# Mutating a nanobody against lactoylglutathione lyase

The target is a bacterial lactoylglutathione lyase.

Target sequence: MQFNGIHHIGLLVKDSQKSLDFYTKGLGGTQIFSFPMGDSGKTIYLVDLGGNATVELIPRGTGEEEKEAHWAHVAVNTADAKAAYEKALKAGAISQSEPKEGKLGTMTVINPFVRGPDNEVIEFFQIVK

Starting nanobody, numbered sequentially along the chain: QVQLQESGGGLVQPGGSLRLSCIASGRTSGTYNMGWFRQVPGKERTFVSGISSSGDSTYYVNSVKGRFTISRDRAKNTVYLQMNSLKPEDTAVYYCAAELYPNVYDYWGQGTQVTVSS

This is the structural model for those sequences.
């Protein structure tokens, strides 16, 4: 089992459109993907800044407008997300979301989440073809 | 569209117990993982415990492990936080919320006060 770099870093944002404009129009990034956040009516965006630097813009929940933006998680590429997840659990991580095949917009993935020793959230990101 | 209502807070002596309830309503109320948070005046809300939509997976911050137990009754759309061996530092307003995306919470309830004091 081998990790193949970072797929993206998640960022909790206050105003999704303002942040999308900043990272695209402002910094020259390209919106490469988007998908709905549950049934909230809000959209998660992926912005490629170049050089494999991708930011996932995650809108805050309703009533959280005063919260400062925080880096939420790191997603690490792997060809075997289930094996990575199981290895993380053996190493003392706590399950946040189990491996299962799912859709992120048009992309099919297996992308479990775990929490590390300081409750930091890690996503193991496997793109399925 | 989930609405959440906490209850079960109160005044309790150190070492005592309380059980908090979070009743969920709305079209998709049973589909989300759920979490409990707490907030001391002047501080940010901090995560306490979470439970998967199925109830099969639970997780806790270290300061409450062994003392607090999260559970859910899917038929009643209710999440519980059983708080045992309460300490003064557990004093806070407790909130429940739905996890719309891993580690992203919304649909916060109004909160219920827990006070641990002799």
């Amino acid at each position: 089992m081998q990790f193949n770099g970072i797929h993206h870093i998640g960022l909790l944002v206050k105003d999704s459109q303002k942040s999308l404009d900043f990272y695209t129009k402002g910094l020259g990034g390209t919106q490469i993907f988007s998908f709905p956040m549950g049934d909230s009516g809000k959209t998660i965006y992926l912005v490629d800044l170049g050089g494999n630097a991708t930011v996932e813009l995650i809108p805050r929940g309703t009533g959280e407008e005063e919260k400062e933006a925080h880096w939420a998680h790191v997603a690490v590429n792997t060809a075997d997300a289930k094996a990575a997840y199981e290895k993380a659990l053996k190493a003392g991580a706590i399950s946040q979301s189990e491996p299962k095949e799912g859709k992120l917009g048009t992309m099919t993935v297996i992308n479990p989440f775990v929490r590390g020793p300081d409750n930091e959230v890690i996503e193991f990101f496997q793109i399925v073809k | 569209q989930v609405q959440l209502q906490e209850s079960g807070g109160g005044l309790v002596q150190p070492g005592g117990s309380l059980r908090l309830s979070c009743i969920a309503s709305g079209r998709t109320s049973g589909t989300y993982n759920m979490g409990w948070f707490r907030q001391v005046p002047g501080k940010e809300r901090t995560f306490v415990s979470g439970i998967s939509s199925s109830g099969d997976s639970t997780y806790y911050v270290n300061s409450v492990k062994g003392r607090f137990t999260i559970s859910r009754d899917r038929a009643k759309n209710t999440v519980y936080l059983q708080m045992n061996s309460l300490k003064p530092e557990d004093t806070a307003v407790y909130y429940c919320a739905a996890e719309l995306y891993p580690n992203v919470y919304d649909y916060w309830g109004q909160g219920t006060q827990v006070t641990v004091s002799s």

All structures here are computational predictions, and every effect is calculated from the modelled interface rather than measured.

## 1. P102→V

The first variant replaces a proline in the binder's CDR3 loop with valine. The starting design has no reliable placement on the target, so the proline's contacts are unknown.

The predicted effect of P102→V on binding is positive. The nanobody now takes a defined position, with V102 resting against target F113. Valine may offer that aromatic ring a better hydrophobic partner, or removing proline's backbone constraint may let the loop change shape. The mutation is carried forward.

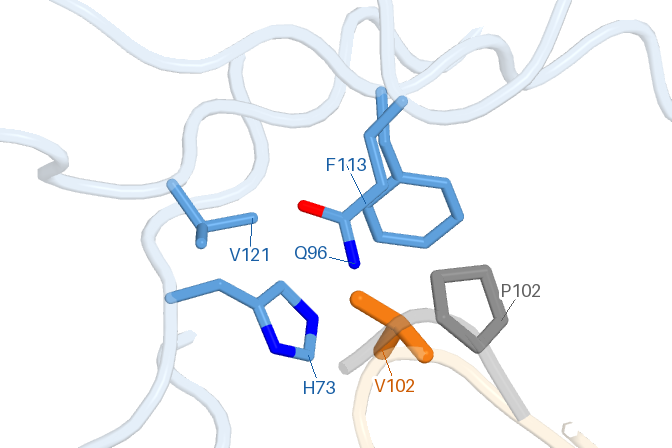
P102→V, with the old side chain in gray, the new one in orange, and target H73, Q96, F113 and V121 in blue. In every panel, a dashed line is a polar contact in that particular model; only those that persist from model to model count as bonds in the text.

## 2. S52→A

Binder S52, in CDR2, forms a hydrogen bond with target E98. Alanine keeps the position small but removes the hydroxyl.

With S52→A, the nanobody is predicted to be a poorer binder than the best design so far. A52 makes no lasting contact with the target, and binder S57 also loses a hydrogen bond to E98. This suggests that the serines support each other around the carboxylate. S52 stays.

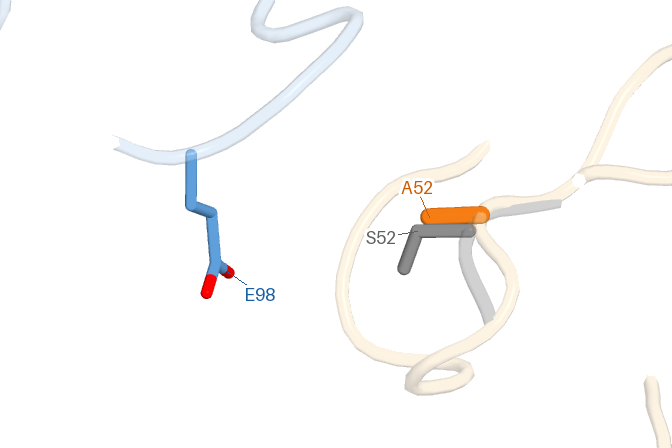
S52→A beside target E98.

## 3. T28→M + S52→F

Binder T28, in CDR1, hydrogen-bonds to target D39, while S52 does the same with target E98. This variant exchanges both small polar residues for larger hydrophobic ones.

Predicted binding goes down with T28→M + S52→F, and the nanobody's position becomes uncertain. Each mutation takes a hydroxyl away from an acidic partner and adds bulk, so either could be responsible. Neither is kept.

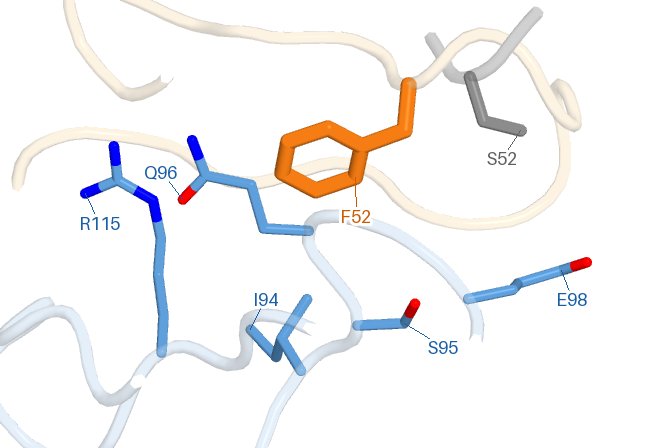
S52→F with target I94, S95, Q96, E98 and R115.

## 4. D56→E

Binder D56, in CDR2, lies close to target E98, another negative charge. Glutamate preserves the charge and lengthens the side chain by a methylene group.

The D56→E variant is predicted to be a stronger binder than the best design so far. The like charges remain close, but binder E56 now packs against E98 and hydrogen-bonds to it through its own backbone. Binder S53 also gains a hydrogen bond to target K100, and binder S57 settles against target S95. The longer side chain may give the carboxylate more freedom while the loop fits more closely. E56 joins V102 in the design.

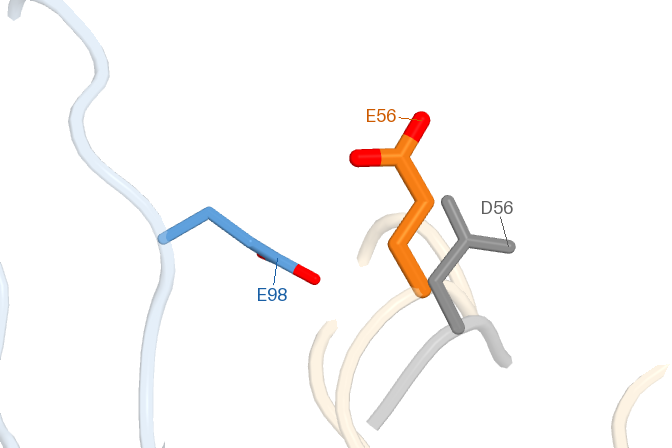
D56→E next to target E98.

## 5. S52→I

This variant puts isoleucine, a branched hydrophobic residue, in place of the CDR2 serine at position 52, which hydrogen-bonds to target E98.

The binder with S52→I is a weaker predicted hit than the best design so far. I52 lies against target Q96 and E98 but cannot make the serine's bond. Binder N33 and S57 gain hydrogen bonds to the backbone of target Q96 and S95, respectively, and binder Y59 meets target I94. Meanwhile, binder T28 and Y32 lose their hydrogen bonds to target D39. The new contacts apparently do not repay the polar ones lost, and S52 is retained.

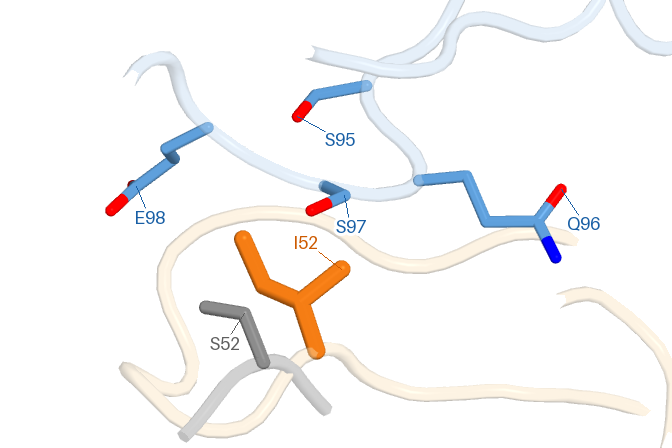
S52→I alongside target S95, Q96, S97 and E98.

## 6. S57→N

Binder S57, in CDR2, sits against target S95 and hydrogen-bonds to both S95 and E98, with its backbone also bonding to E98. Asparagine offers a larger polar group.

The computed effect of S57→N on binding is negative. N57 still touches S95 and bonds to E98, but the hydrogen bond to S95 and the backbone bond disappear. Binder S52 loses its bond to E98, and binder E56 no longer packs there. Elsewhere, binder E44 meets target K67 and binder R45 forms a salt bridge with target E64, but these gains seem too small to offset a disturbed CDR2. The design keeps S57.

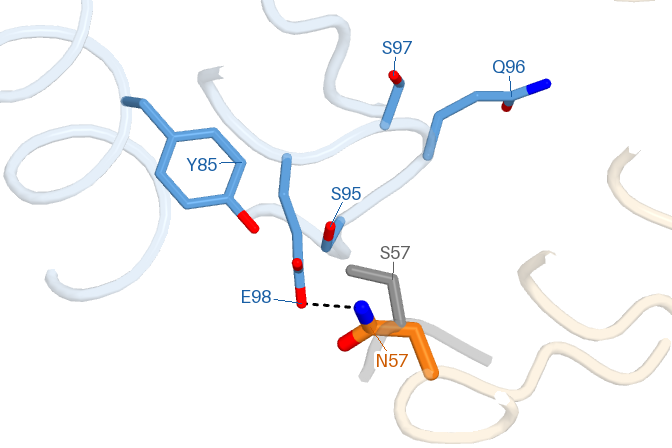
S57→N with target Y85, S95, Q96, S97 and E98.

## 7. Y101→T

Binder Y101, in CDR3, nestles among target F35, M37, I44, E56 and I58 and hydrogen-bonds to target E56. Threonine also has a hydroxyl, on a much shorter side chain.

Y101→T gives what is predicted to be a far poorer binder than the best design so far. No dependable arrangement of the complex emerges. Threonine is probably too short either to fill this largely hydrophobic site or to reach the glutamate. Y101 remains.

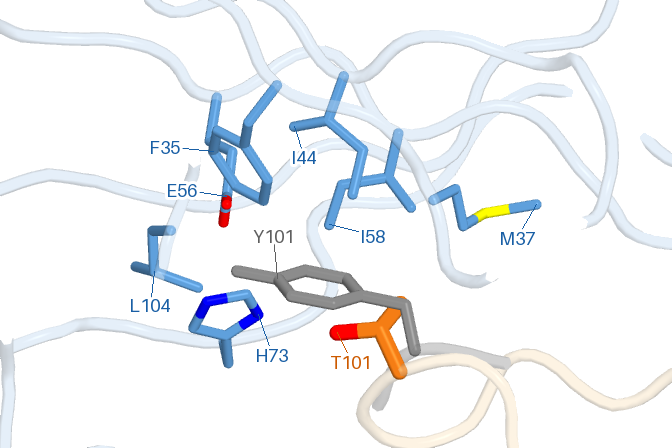
Y101→T among target F35, M37, I44, E56, I58, H73 and L104.

## 8. S57→W + L100→E

Tryptophan replaces binder S57, the CDR2 partner of target S95 and E98. In CDR3, glutamate replaces L100, which lies against target M37 and S40.

Modelled binding drops sharply with S57→W + L100→E, and the nanobody cannot be placed with confidence. A bulky indole could disrupt the hydrogen bonds around E98, while a carboxylate is a poor substitute for leucine beside methionine. The two effects cannot be separated here, and both mutations are discarded.

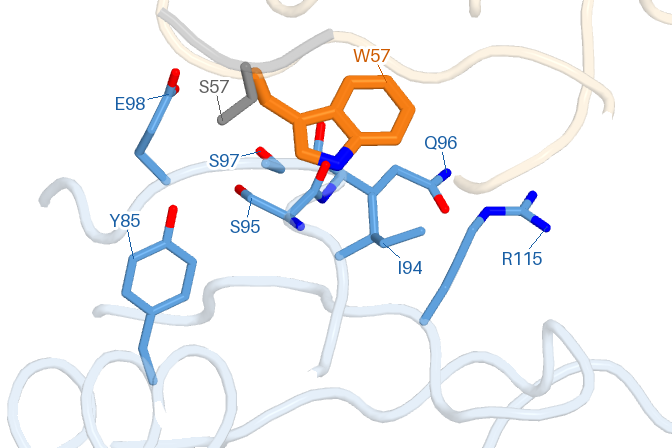
S57→W, superimposed on the earlier design's pose, with target Y85, I94, S95, Q96, S97, E98 and R115.

## 9. V104→L

Binder V104, in CDR3, contacts target M37 and R60. Leucine is also hydrophobic, but it is longer and branches farther from the backbone.

The V104→L variant is expected to bind far more weakly than the best design so far. Its position on the target is unresolved, so there are no new contacts to explain the loss. The space may be too tight for leucine, or valine's branching may help shape the loop. V104 is retained.

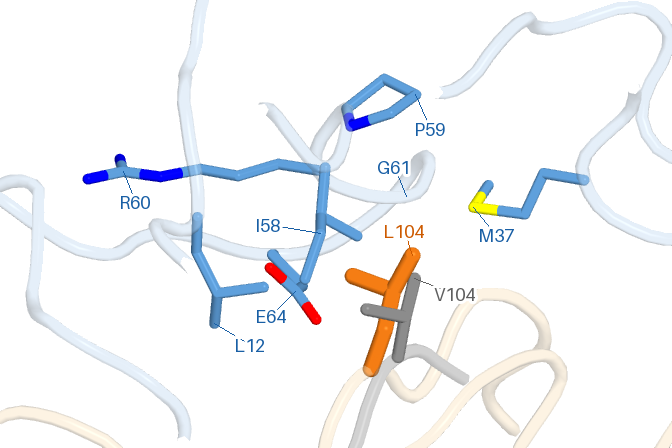
V104→L near target L12, M37, I58, P59, R60, G61 and E64.

## 10. N33→G + N103→S

Binder N33, in CDR1, only grazes target Q96 and S97, while N103, in CDR3, hydrogen-bonds to target Q96 and R115. Both asparagines give way to smaller residues.

The binder with N33→G + N103→S is a far stronger predicted hit than the best design so far. G33 has no persistent target contact, and S103 bonds to Q96 but not R115. Binder R45 gains a salt bridge with target E64, and binder S57 now packs against Q96. Hydrogen bonds from binder S53 to target K100 and from binder Y59 to Q96 are lost, as is contact between binder V102 and target H73.

These exchanges do not readily explain so large a gain. Smaller side chains may let the loops seat more comfortably, but neither mutation can be credited alone. Both are carried forward with E56 and V102.

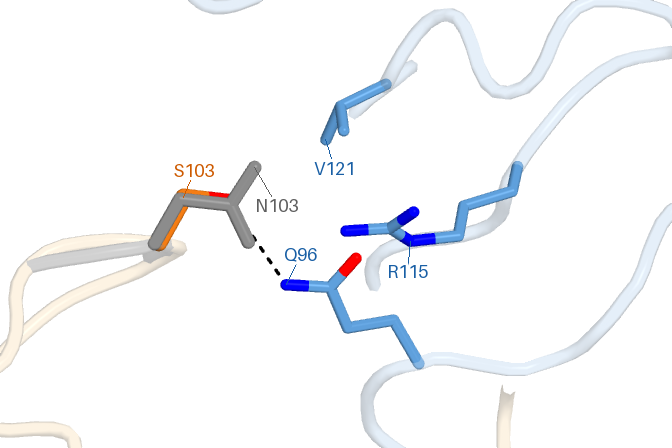
N103→S with target Q96, R115 and V121.

## 11. V102→T + V104→S

In the binder's CDR3, V102 touches target F113, and V104 touches target M37 and R60. This variant puts a hydroxyl at each position and also shrinks residue 104.

The predicted effect of V102→T + V104→S on binding is strongly negative, and the complex loses its well-defined geometry. Burying polar groups against phenylalanine and methionine is probably costly, although the share due to each mutation is unknown. Both valines stay.

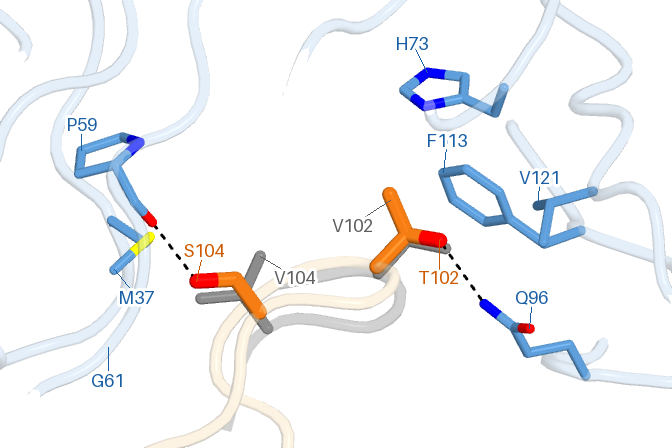
V102→T + V104→S with target M37, P59, G61, H73, Q96, F113 and V121.

## 12. V102→P

Binder V102, which rests on target F113, returns to the starting proline while the other accepted mutations stay in place.

With V102→P, the nanobody is computed to be a much poorer binder than the best design so far. Like the starting design, it has no trustworthy placement. The later mutations therefore do not seem to make valine dispensable, whether it acts through packing or through backbone shape. V102 is kept.

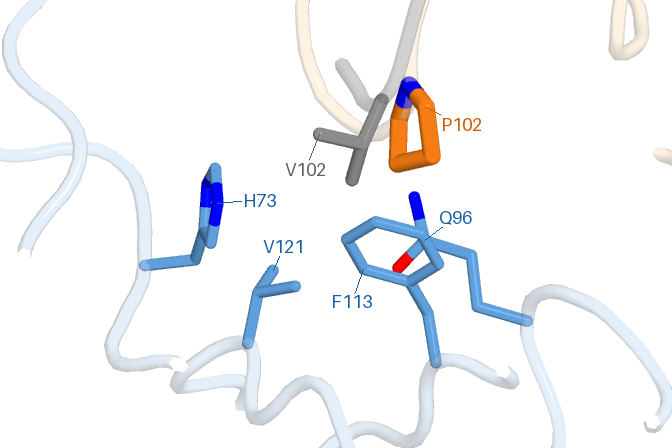
V102→P beside target H73, Q96, F113 and V121.

## 13. D106→S

Binder D106, in CDR3, lies against target loop residues G61 and T62 and hydrogen-bonds to both the backbone and the side chain of T62. Serine is shorter and uncharged.

Predicted binding falls steeply with D106→S, leaving no clear binding mode. A carboxylate can accept hydrogen bonds from a backbone amide and a hydroxyl at once, and serine probably lacks the reach to do that here. D106 remains.

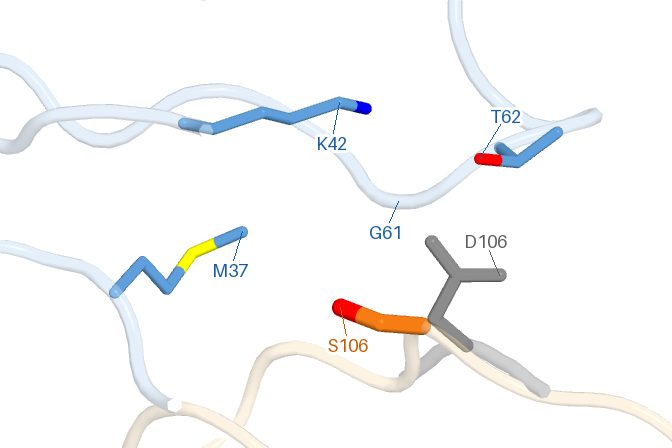
D106→S, overlaid on the earlier design's pose, with target M37, K42, G61 and T62.

## 14. Y101→R

Binder Y101 contacts target F35, M37, I44 and I58, and both touches and hydrogen-bonds to target E56. Arginine brings a long, positively charged side chain to this CDR3 position.

The Y101→R variant is modelled as a far weaker binder than the best design so far, with no settled position on the target. Arginine could in principle pair with the glutamate, but it probably cannot replace an aromatic ring among the hydrophobic neighbours. The tyrosine is kept.

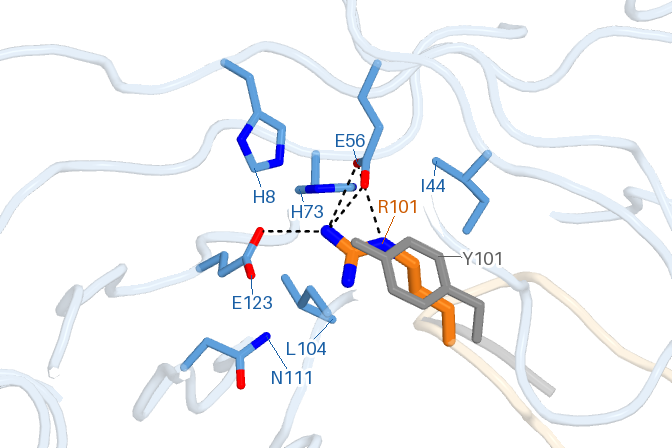
Y101→R with target H8, I44, E56, H73, L104, N111 and E123.

## 15. Y101→D

Aspartate, short and negatively charged, now replaces the same binder tyrosine, which spans the hydrophobic cluster and target E56.

The binder with Y101→D is a much weaker predicted hit than the best design so far. Again, the complex cannot be modelled reliably. Repulsion from target E56 may contribute, but neutral, positive and negative replacements all fare badly, which points to the missing phenol group as the shared cause. Y101 stays.

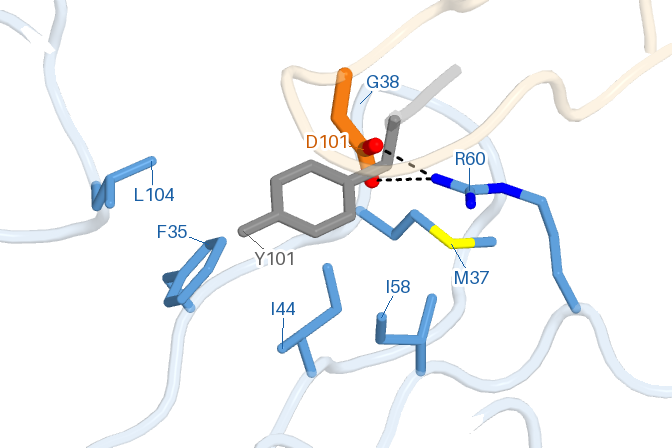
Y101→D among target F35, M37, G38, I44, I58, R60 and L104.

## 16. S57→N

The CDR2 mutation from variant 6 is repeated in a binder that now carries G33 and S103. Here S57 packs against target S95 and Q96, hydrogen-bonds to S95 and E98, and also holds E98 through its backbone.

The expected effect of S57→N on binding is strongly negative. N57 bonds to S95 and E98 and leans on E98, but it gives up the backbone bond and the packing against S95 and Q96. Binder S52 and S54 lose their hydrogen bonds to E98, and binder E56 loses its packing there. As before, asparagine seems to make its own contacts at its neighbours' expense. S57 is retained.

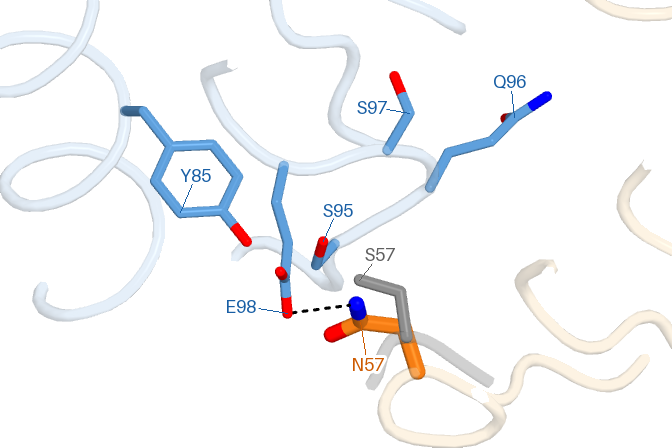
S57→N alongside target Y85, S95, Q96, S97 and E98.

## What this target wants from a binder

The best design overall is variant 10, which carries N33→G + D56→E + P102→V + N103→S. It is predicted to bind far better than the starting nanobody, and its interface is modelled with confidence.

Final sequence: QVQLQESGGGLVQPGGSLRLSCIASGRTSGTYGMGWFRQVPGKERTFVSGISSSGESTYYVNSVKGRFTISRDRAKNTVYLQMNSLKPEDTAVYYCAAELYVSVYDYWGQGTQVTVSS

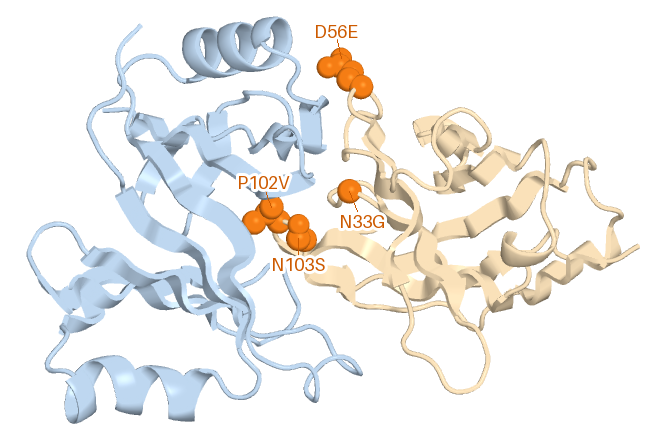
The whole final complex, with the target in pale blue, the binder in pale orange, and the side chains that differ from the start as orange spheres.

The predictions favor a CDR3 that presents closely fitting hydrophobic side chains. Binder Y101 lies among target F35, M37, I44 and I58 while bonding to target E56. Valine suits binder position 102, against target F113, and position 104, against target M37 and R60. Aspartate at binder position 106 adds a polar hold on target T62.

In CDR2, they favor serines at positions 52 and 57, which join binder S54 in hydrogen-bonding to target E98, and glutamate over aspartate at position 56. The small binder residues G33 and S103 are favored as a pair. Binder T28, Y32 and Y107 bond to target D39, binder L100 touches target M37, and binder R45 pairs with target E64, though no variant tests these contacts individually.

The changes to avoid in the binder, by these predictions, are small or charged replacements for Y101, proline at 102, leucine at 104, polar replacements for both valines together, and serine at 106. Around target E98, they disfavor nonpolar residues at binder position 52 and even the modest extra bulk of asparagine at 57.